# Reading a minibinder interface against a DUF7344 protein

Our target is a DUF7344 domain-containing protein from Halobacteriales, possibly just one domain of it. The site is mostly helical, with a hydrophobic patch bordered by acidic residues and arginines.

Target sequence: MSNEHAPTGGEGTATDAPPSAVNGRSIDIDGLFEVLADRHRRRVLEYLGGTDDGVAAFSELVEHVAESDGDSTDDHGRVEVDLHHNHLPKLDDENLVEYDSRSKTVRYRAGPAVGEWVEFARSYESGRRRQ

Starting minibinder, 83 residues: SSELELVKRFFERFEELEDEDSERAYEEFDEFLEEHARSPKARRIRRIMRREARRISLEEALEFMAIMLQILIFILAEEEAAQ

The two are predicted to dock like this:
């Protein structure tokens, strides 16, 4: 008994699980900071949050992320590999998206608060304004 | 909201910093967090920021700091409401 149980805990349990109000889902706060630190993962959430139904094809996300890198890049293949093997699984693990790799479909699960945070932060990107 | 105004005031100072001053911008942000955020969660943000800063380009620095601050504002509002 050495750790997560040490707080006697009015909260009761180790992690003091995040309130469901953070995006309508239970999300680990430490995971949230780490996941949102990456620019490509933020671009995924932006794109999904901007769709009417919160759904996008995987190929749409690849194009959006590759375009957001700024340079005329031939790195769509690298972006595709990174999204499929790294970014989308991490977003899925934190319940910010739902990634169905069989149908190549991604659904937004992060909720309105995270969407607002990502959009507000994007307005501070070098030279960019939100509107 | 007052939290959003706090963020905007902080970032107005960044607009005055030159791009070559990325270490200074990071130090000022770290000091800002220390002055305005004392919760265990804010300390975790500072730890994550320090870990990731070596990989954040200057062009990404303001956006990165803005997202960290938004999460902090959420945490502070959550703590206030819980009282």
């Amino acid at each position: 008994m050495s750790n997560e149980h040490a707080p006697t805990g009015g909260e009761g349990t180790a992690t003091d699980a995040p309130p469901s109000a953070v995006n309508g889902r239970s999300i680990d706060i430490d995971g949230l900071f780490e996941v949102l630190a990456d620019r490509h993962r933020r671009r995924v959430l932006e794109y999904l949050g901007g769709t009417d139904d919160g759904v996008a094809a995987f190929s749409e996300l690849v194009e959006h992320v590759a375009e957001s890198d700024g340079d005329s890049t031939d790195d769509h293949g690298r972006v595709e590999v990174d999204l499929h093997h790294n970014h989308l699984p991490k977003l899925d693990d934190e319940n910010l998206v739902e990634y169905d790799s069989r149908s190549k479909t991604v659904r937004y699960r992060a909720g309105p608060a995270v969407g607002e945070w990502v959009e507000f932060a994007r307005s501070y990107e070098s030279g960019r304004r939100r509107q | 909201s007052s939290e959003l105004e706090l963020v905007k005031r902080f970032f107005e100072r960044f607009e005055e910093l030159e791009d070559e001053d990325s270490e200074r911008a990071y130090e000022e942000f770290d000091e800002f967090l220390e002055e305005h955020a004392r919760s265990p969660k804010a300390r975790r943000i500072r730890r994550i920021m320090r870990r990731e800063a070596r990989r954040i380009s200057l062009e990404e620095a303001l956006e990165f700091m803005a997202i960290m601050l938004q999460i902090l504002i959420f945490i502070l509002a959550e703590e206030e409401a819980a009282q």

The binder's helix 4 lies across the target's F33, L36 and W117, while helix 3 meets F33 and the acidic D30 and E34. Structures and outcomes here are all computed, with no assay behind them. Each candidate is built on, and compared with, the template: the best design so far.

## 1. I45V+E59D

We begin with I45, in helix 3, resting on the target's F33, and E59, in helix 4, grazing the target's S126. With both shortened, predicted binding is stronger, and this becomes the template. V45 still meets F33, while D59 finds no lasting partner, so the contacts leave the gain unexplained.

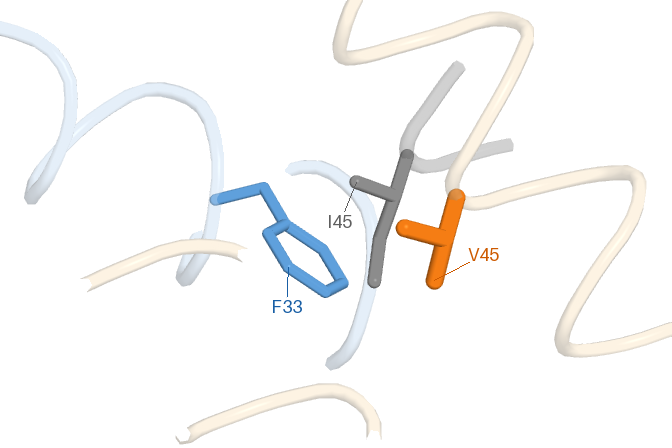
I45V beside target F33, with the old side chain gray, the new one orange and target residues blue. Dashes in these pictures mark polar contacts in a single prediction; the text counts only contacts that most of the models share.

## 2. Q70A+F74Q

In helix 4, Q70 lies against the target's W117 and F120, and F74 also touches W117. The calculation strongly disfavors this candidate. No reliable complex emerges, perhaps because a methyl group and a polar amide cover those rings poorly.

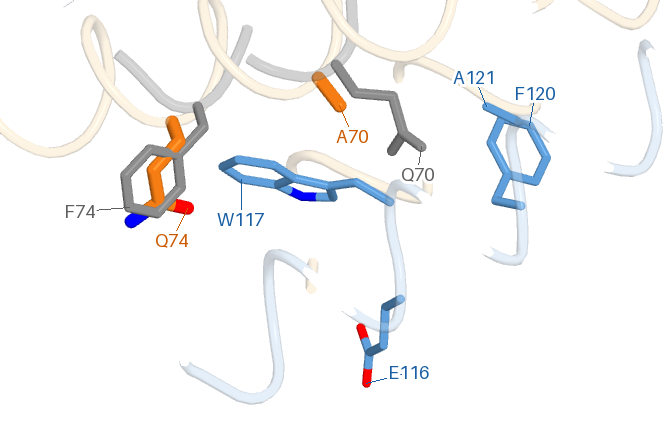
Q70A+F74Q near target W117 and F120.

## 3. I56Y+A66V

I56, in a loop, brushes the target's A37; A66, in helix 4, sits against the target's A121 and Y124. The predicted effect is strongly negative. Y56 hydrogen-bonds to the A37 backbone and V66 adds target F120, but binder F14, E60 and I67 lose target Y124, R39 and W117, respectively. A branched valine may crowd this spot, though the tyrosine could also be responsible.

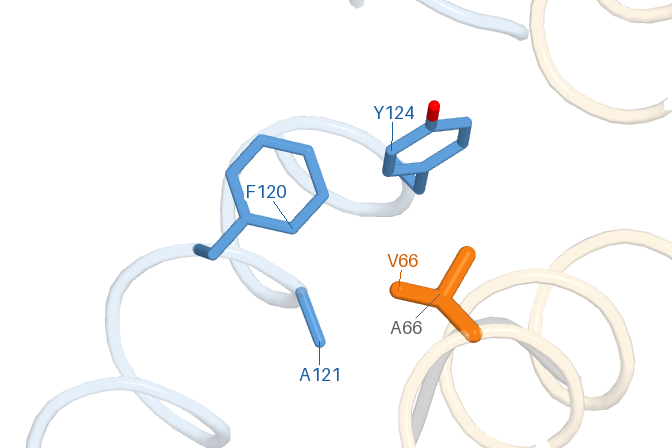
A66V among target F120, A121 and Y124.

## 4. V45T+Q70Y

Here V45 touches the target's F33, and Q70 the target's W117 and F120. Predicted binding is about the same, so the template stays. Both positions keep their partners, and Y70 adds a hydrogen bond to target E116. That gain may be offset by contacts lost at binder L62, E63 and A66.

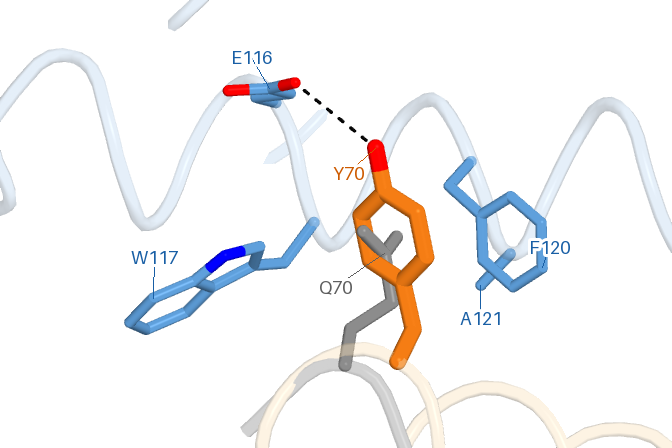
Q70Y with target E116, W117 and F120.

## 5. I71R+F74L

I71 nestles among the target's L32, F33, L36 and W117, with F74 alongside on W117. Predicted binding is far weaker, and the binder has no dependable placement. Burying a charge in that hydrophobic patch is the likely cost, although losing the ring at 74 may contribute.

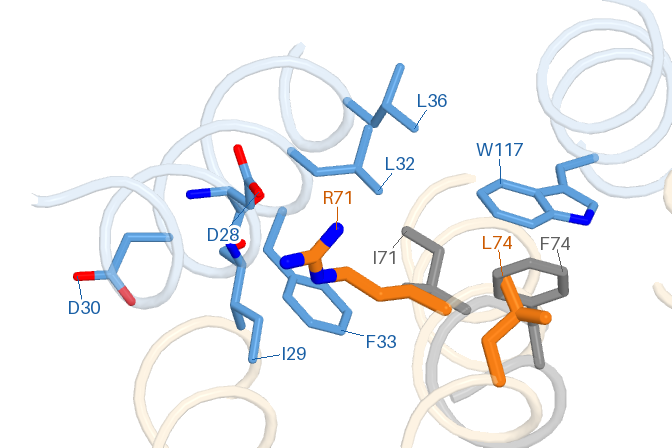
I71R+F74L, overlaid on the earlier pose, near target L32, F33, L36 and W117.

## 6. K41Y+I75V

K41, in helix 3, leans on the target's I29, and I75, in helix 4, on the target's F33. This pair is heavily disfavored by the calculation. The docking becomes uncertain; tyrosine may fit poorly, or valine may fall short of F33.

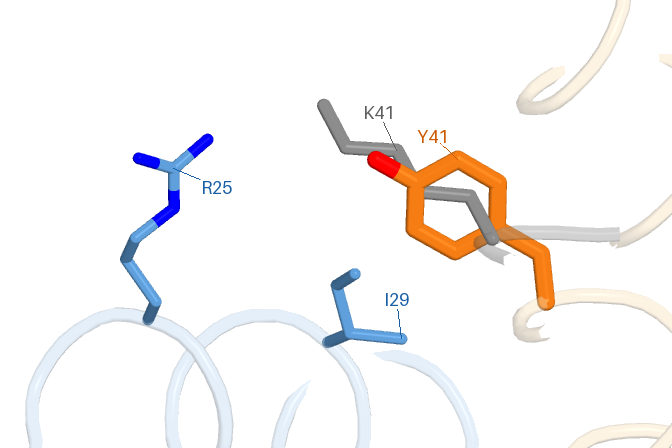
K41Y, overlaid on the earlier pose, near target R25 and I29.

## 7. K41H+R44K

Both K41 and R44 touch the target's I29 from helix 3. The predicted effect is positive, and both mutations join the template. H41 hydrogen-bonds to target D30 and touches F33, while K44 forms a salt bridge with D30. Binder E52 also loses its close approach to the like-charged target E34. Better pairing with this acidic edge plausibly explains the gain, which we cannot assign to either mutation alone.

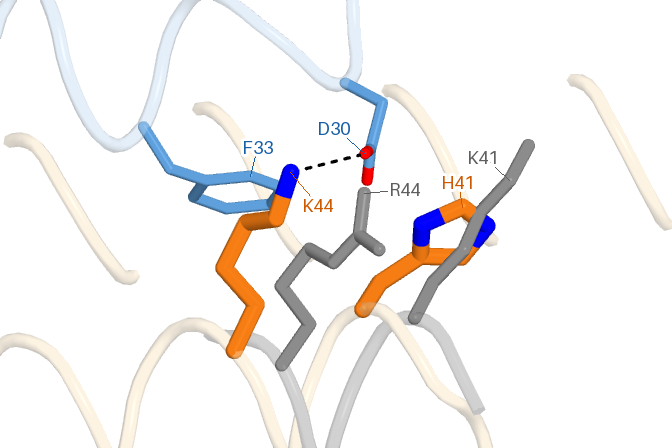
K41H+R44K with target D30 and F33, the old binder overlaid on the new pose.

## 8. E63D+I71M

E63, in helix 4, forms salt bridges with the target's R42 and R43, despite the nearby target E125. I71 fills the hydrophobic patch. Predicted binding becomes much weaker. M71 keeps the same partners, but D63 pairs with target R128 and R129, the binder shifts, and its F11 and F14 leave target F120 and Y124. Aspartate may be too short for the original bridges.

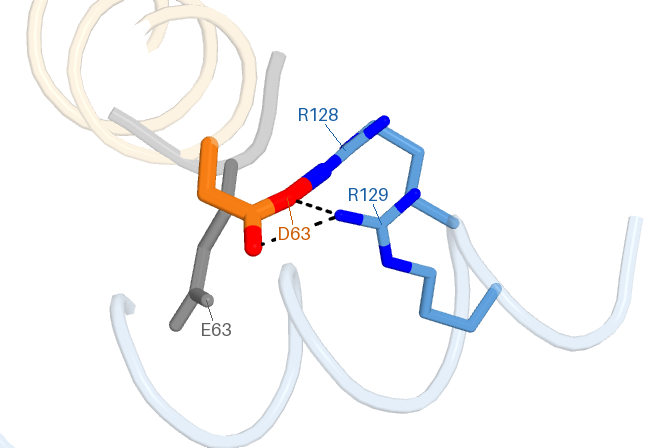
E63D with target R128 and R129, the old binder overlaid on the new pose.

## 9. F64M+F74Q

Now take two helix 4 rings: F64 on the target's A37, and F74 on the target's I29 and W117. The result is a large negative predicted effect. M64 keeps A37, but Q74 holds only W117, and the binder moves, breaking its F11, F14 and E60 contacts. The rings may help fix the orientation.

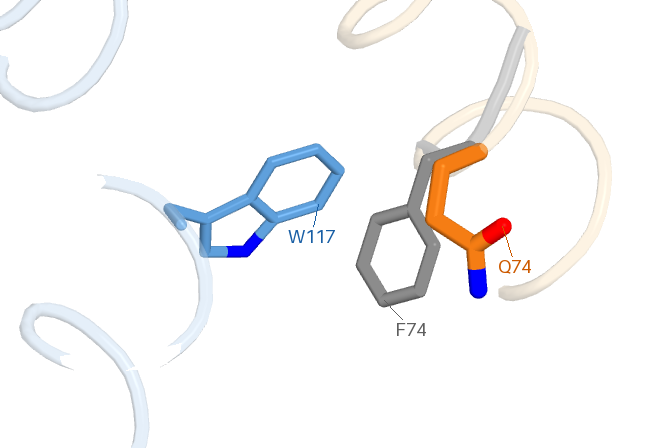
F74Q beside target W117, the old binder overlaid on the new pose.

## 10. E63D+M68L

E63 bridges the target's R42 and R43, while M68, further along helix 4, spans the target's F33 and A37. The calculation disfavors the pair by a wide margin. L68 loses A37, D63 turns to target R128, and the pose shifts. Seeing aspartate switch partners again suggests that length matters as well as charge.

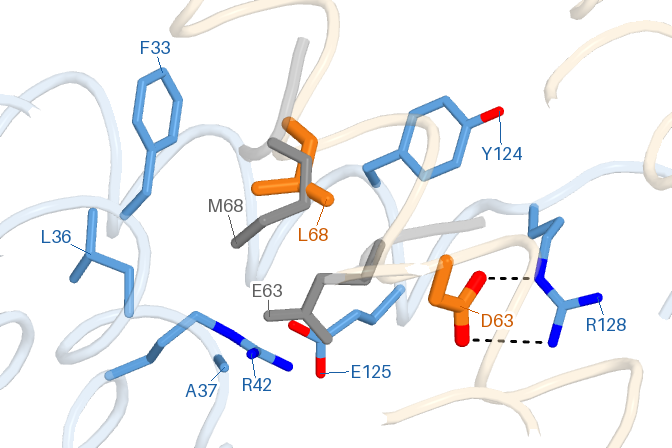
E63D+M68L amid target F33, A37, R42, E125 and R128.

## 11. L72F+E78P

In helix 4, L72 touches the target's F33, whereas E78 has no consistent partner. Predicted binding comes out far weaker. F72 still meets F33 and P78 stays clear of the target, so the contacts offer no explanation. Proline, which lacks a backbone NH, may disturb the helix.

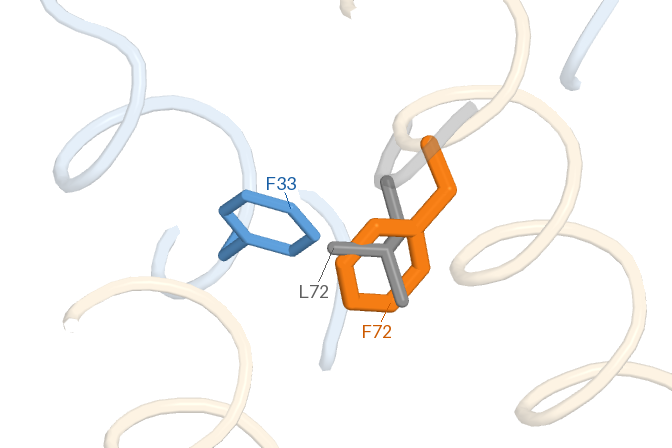
L72F beside target F33.

## 12. E15I+Q70M

E15, in helix 1, only skims the target's F120 and Y124; Q70 lies on the target's W117 and F120. The predicted effect is sharply negative, with no trustworthy pose. Extra hydrophobicity is apparently not enough here. Glutamine and tyrosine both offer a polar tip that methionine lacks, but E15I could equally be the cause.

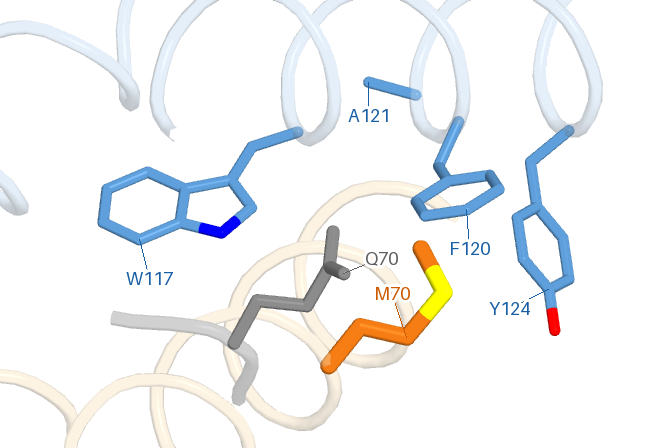
Q70M near target W117, F120 and Y124.

## 13. E60S+I71M

E60, in helix 4, forms a salt bridge with the target's R39, and I71 occupies the patch around the target's L36. This candidate is strongly disfavored by the calculation. S60 loses the bridge, and although M71 retains its neighbors, the binder slips away from target F120 and Y124. The missing charge, a more flexible side chain at 71, or both may loosen the fit.

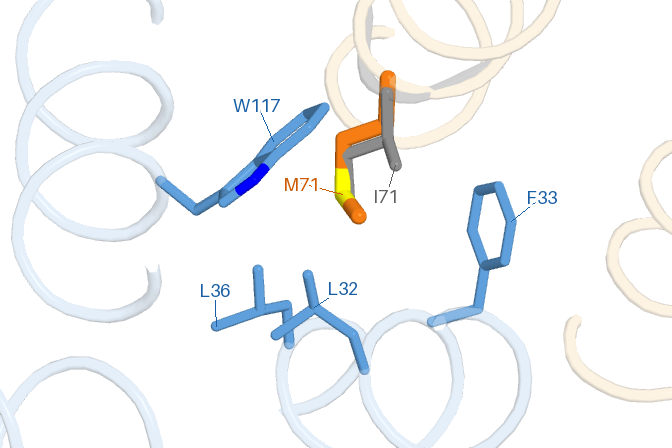
I71M among target L32, F33, L36 and W117, the old binder overlaid on the new pose.

## 14. A66V+I67Q

A66 faces the target's A121 and Y124, and I67 tucks against the target's L36, R42, W117, V118 and A121. Predicted binding is much weaker, and the model settles on no convincing arrangement. Glutamine probably pays for burying its amide, and valine may again crowd position 66.

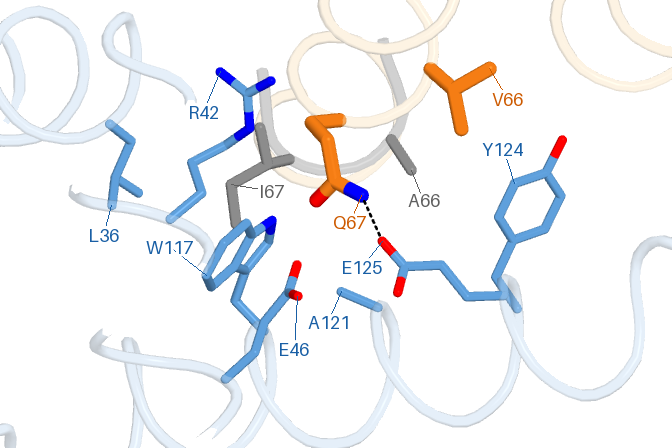
A66V+I67Q near target L36, W117, A121 and Y124.

## 15. E63W+I75W

E63 pairs with the target's R42 and R43, while I75 contacts the target's I29, D30 and F33. We get a strongly negative predicted effect. The placement is unreliable, plausibly because tryptophan cannot form the salt bridges and is bulky at both sites.

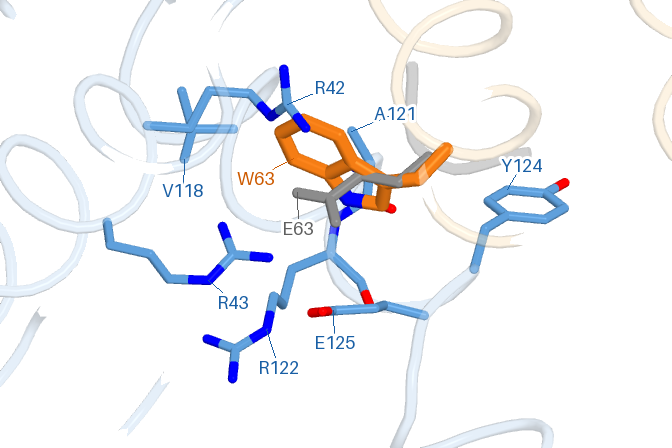
E63W, overlaid on the earlier pose, near target R42, R43 and E125.

## 16. M68L+Q70A

M68 covers the target's F33 and A37, and Q70 the target's W117 and F120. The calculation heavily disfavors this combination. No well-defined complex appears; both replacements have less reach, which may leave gaps over the hydrophobic surface.

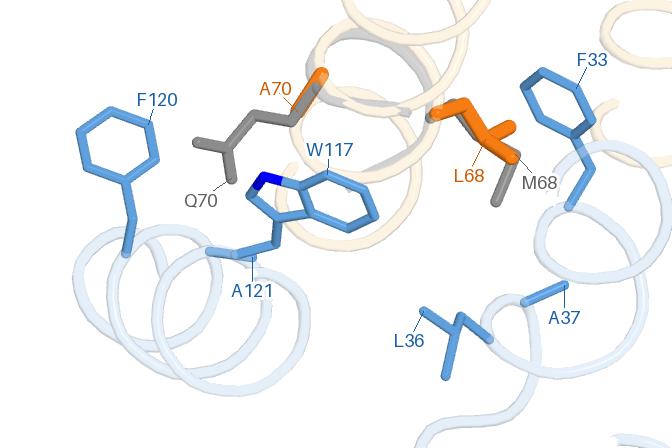
M68L+Q70A, overlaid on the earlier pose, near target F33, A37, W117 and F120.

## What this target wants

The best design is candidate 7, carrying K41H+R44K+I45V+E59D. Its interface is confidently modelled, and its predicted binding is far stronger than at the start.

Final sequence: SSELELVKRFFERFEELEDEDSERAYEEFDEFLEEHARSPHARKVRRIMRREARRISLDEALEFMAIMLQILIFILAEEEAAQ

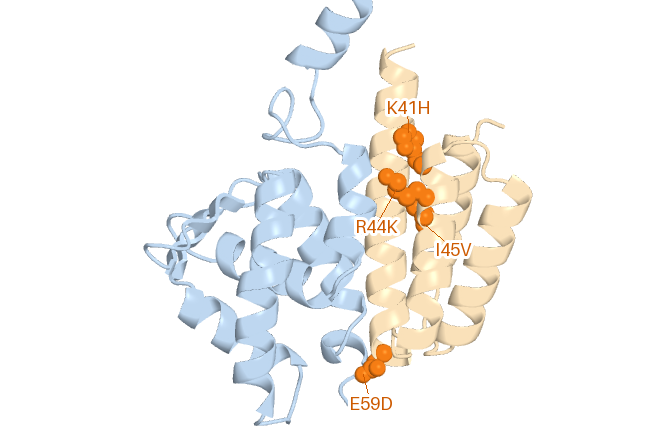
The final complex, target pale blue and binder pale orange, with side chains that differ from the start as orange spheres.

Because mutations always come in pairs, preferences at single positions remain inferences. The predictions favor keeping helix 4's hydrophobic face: I67 and I71 on the target's L36 and W117, flanked by binder F64, M68, L72, F74 and I75. They favor a small residue at 66 and a long, polar-tipped one at 70, either glutamine or, alongside V45T, tyrosine. Binder F11 and F14 cover target F120 and Y124, contacts often lost in disfavored candidates.

Around that core, the predictions favor complementary partners with enough reach: binder E60 for target R39, E63 for R42 and R43, H41 and K44 for D30, and R51 for E34. A compact valine suits binder position 45, against target F33.

They argue against polar or charged residues at binder positions 67, 71 and 74, shortening the glutamates at 60 and 63, and proline in helix 4. Even conservative swaps in the hydrophobic face, such as I71M and M68L, appear only in candidates with much weaker predicted binding.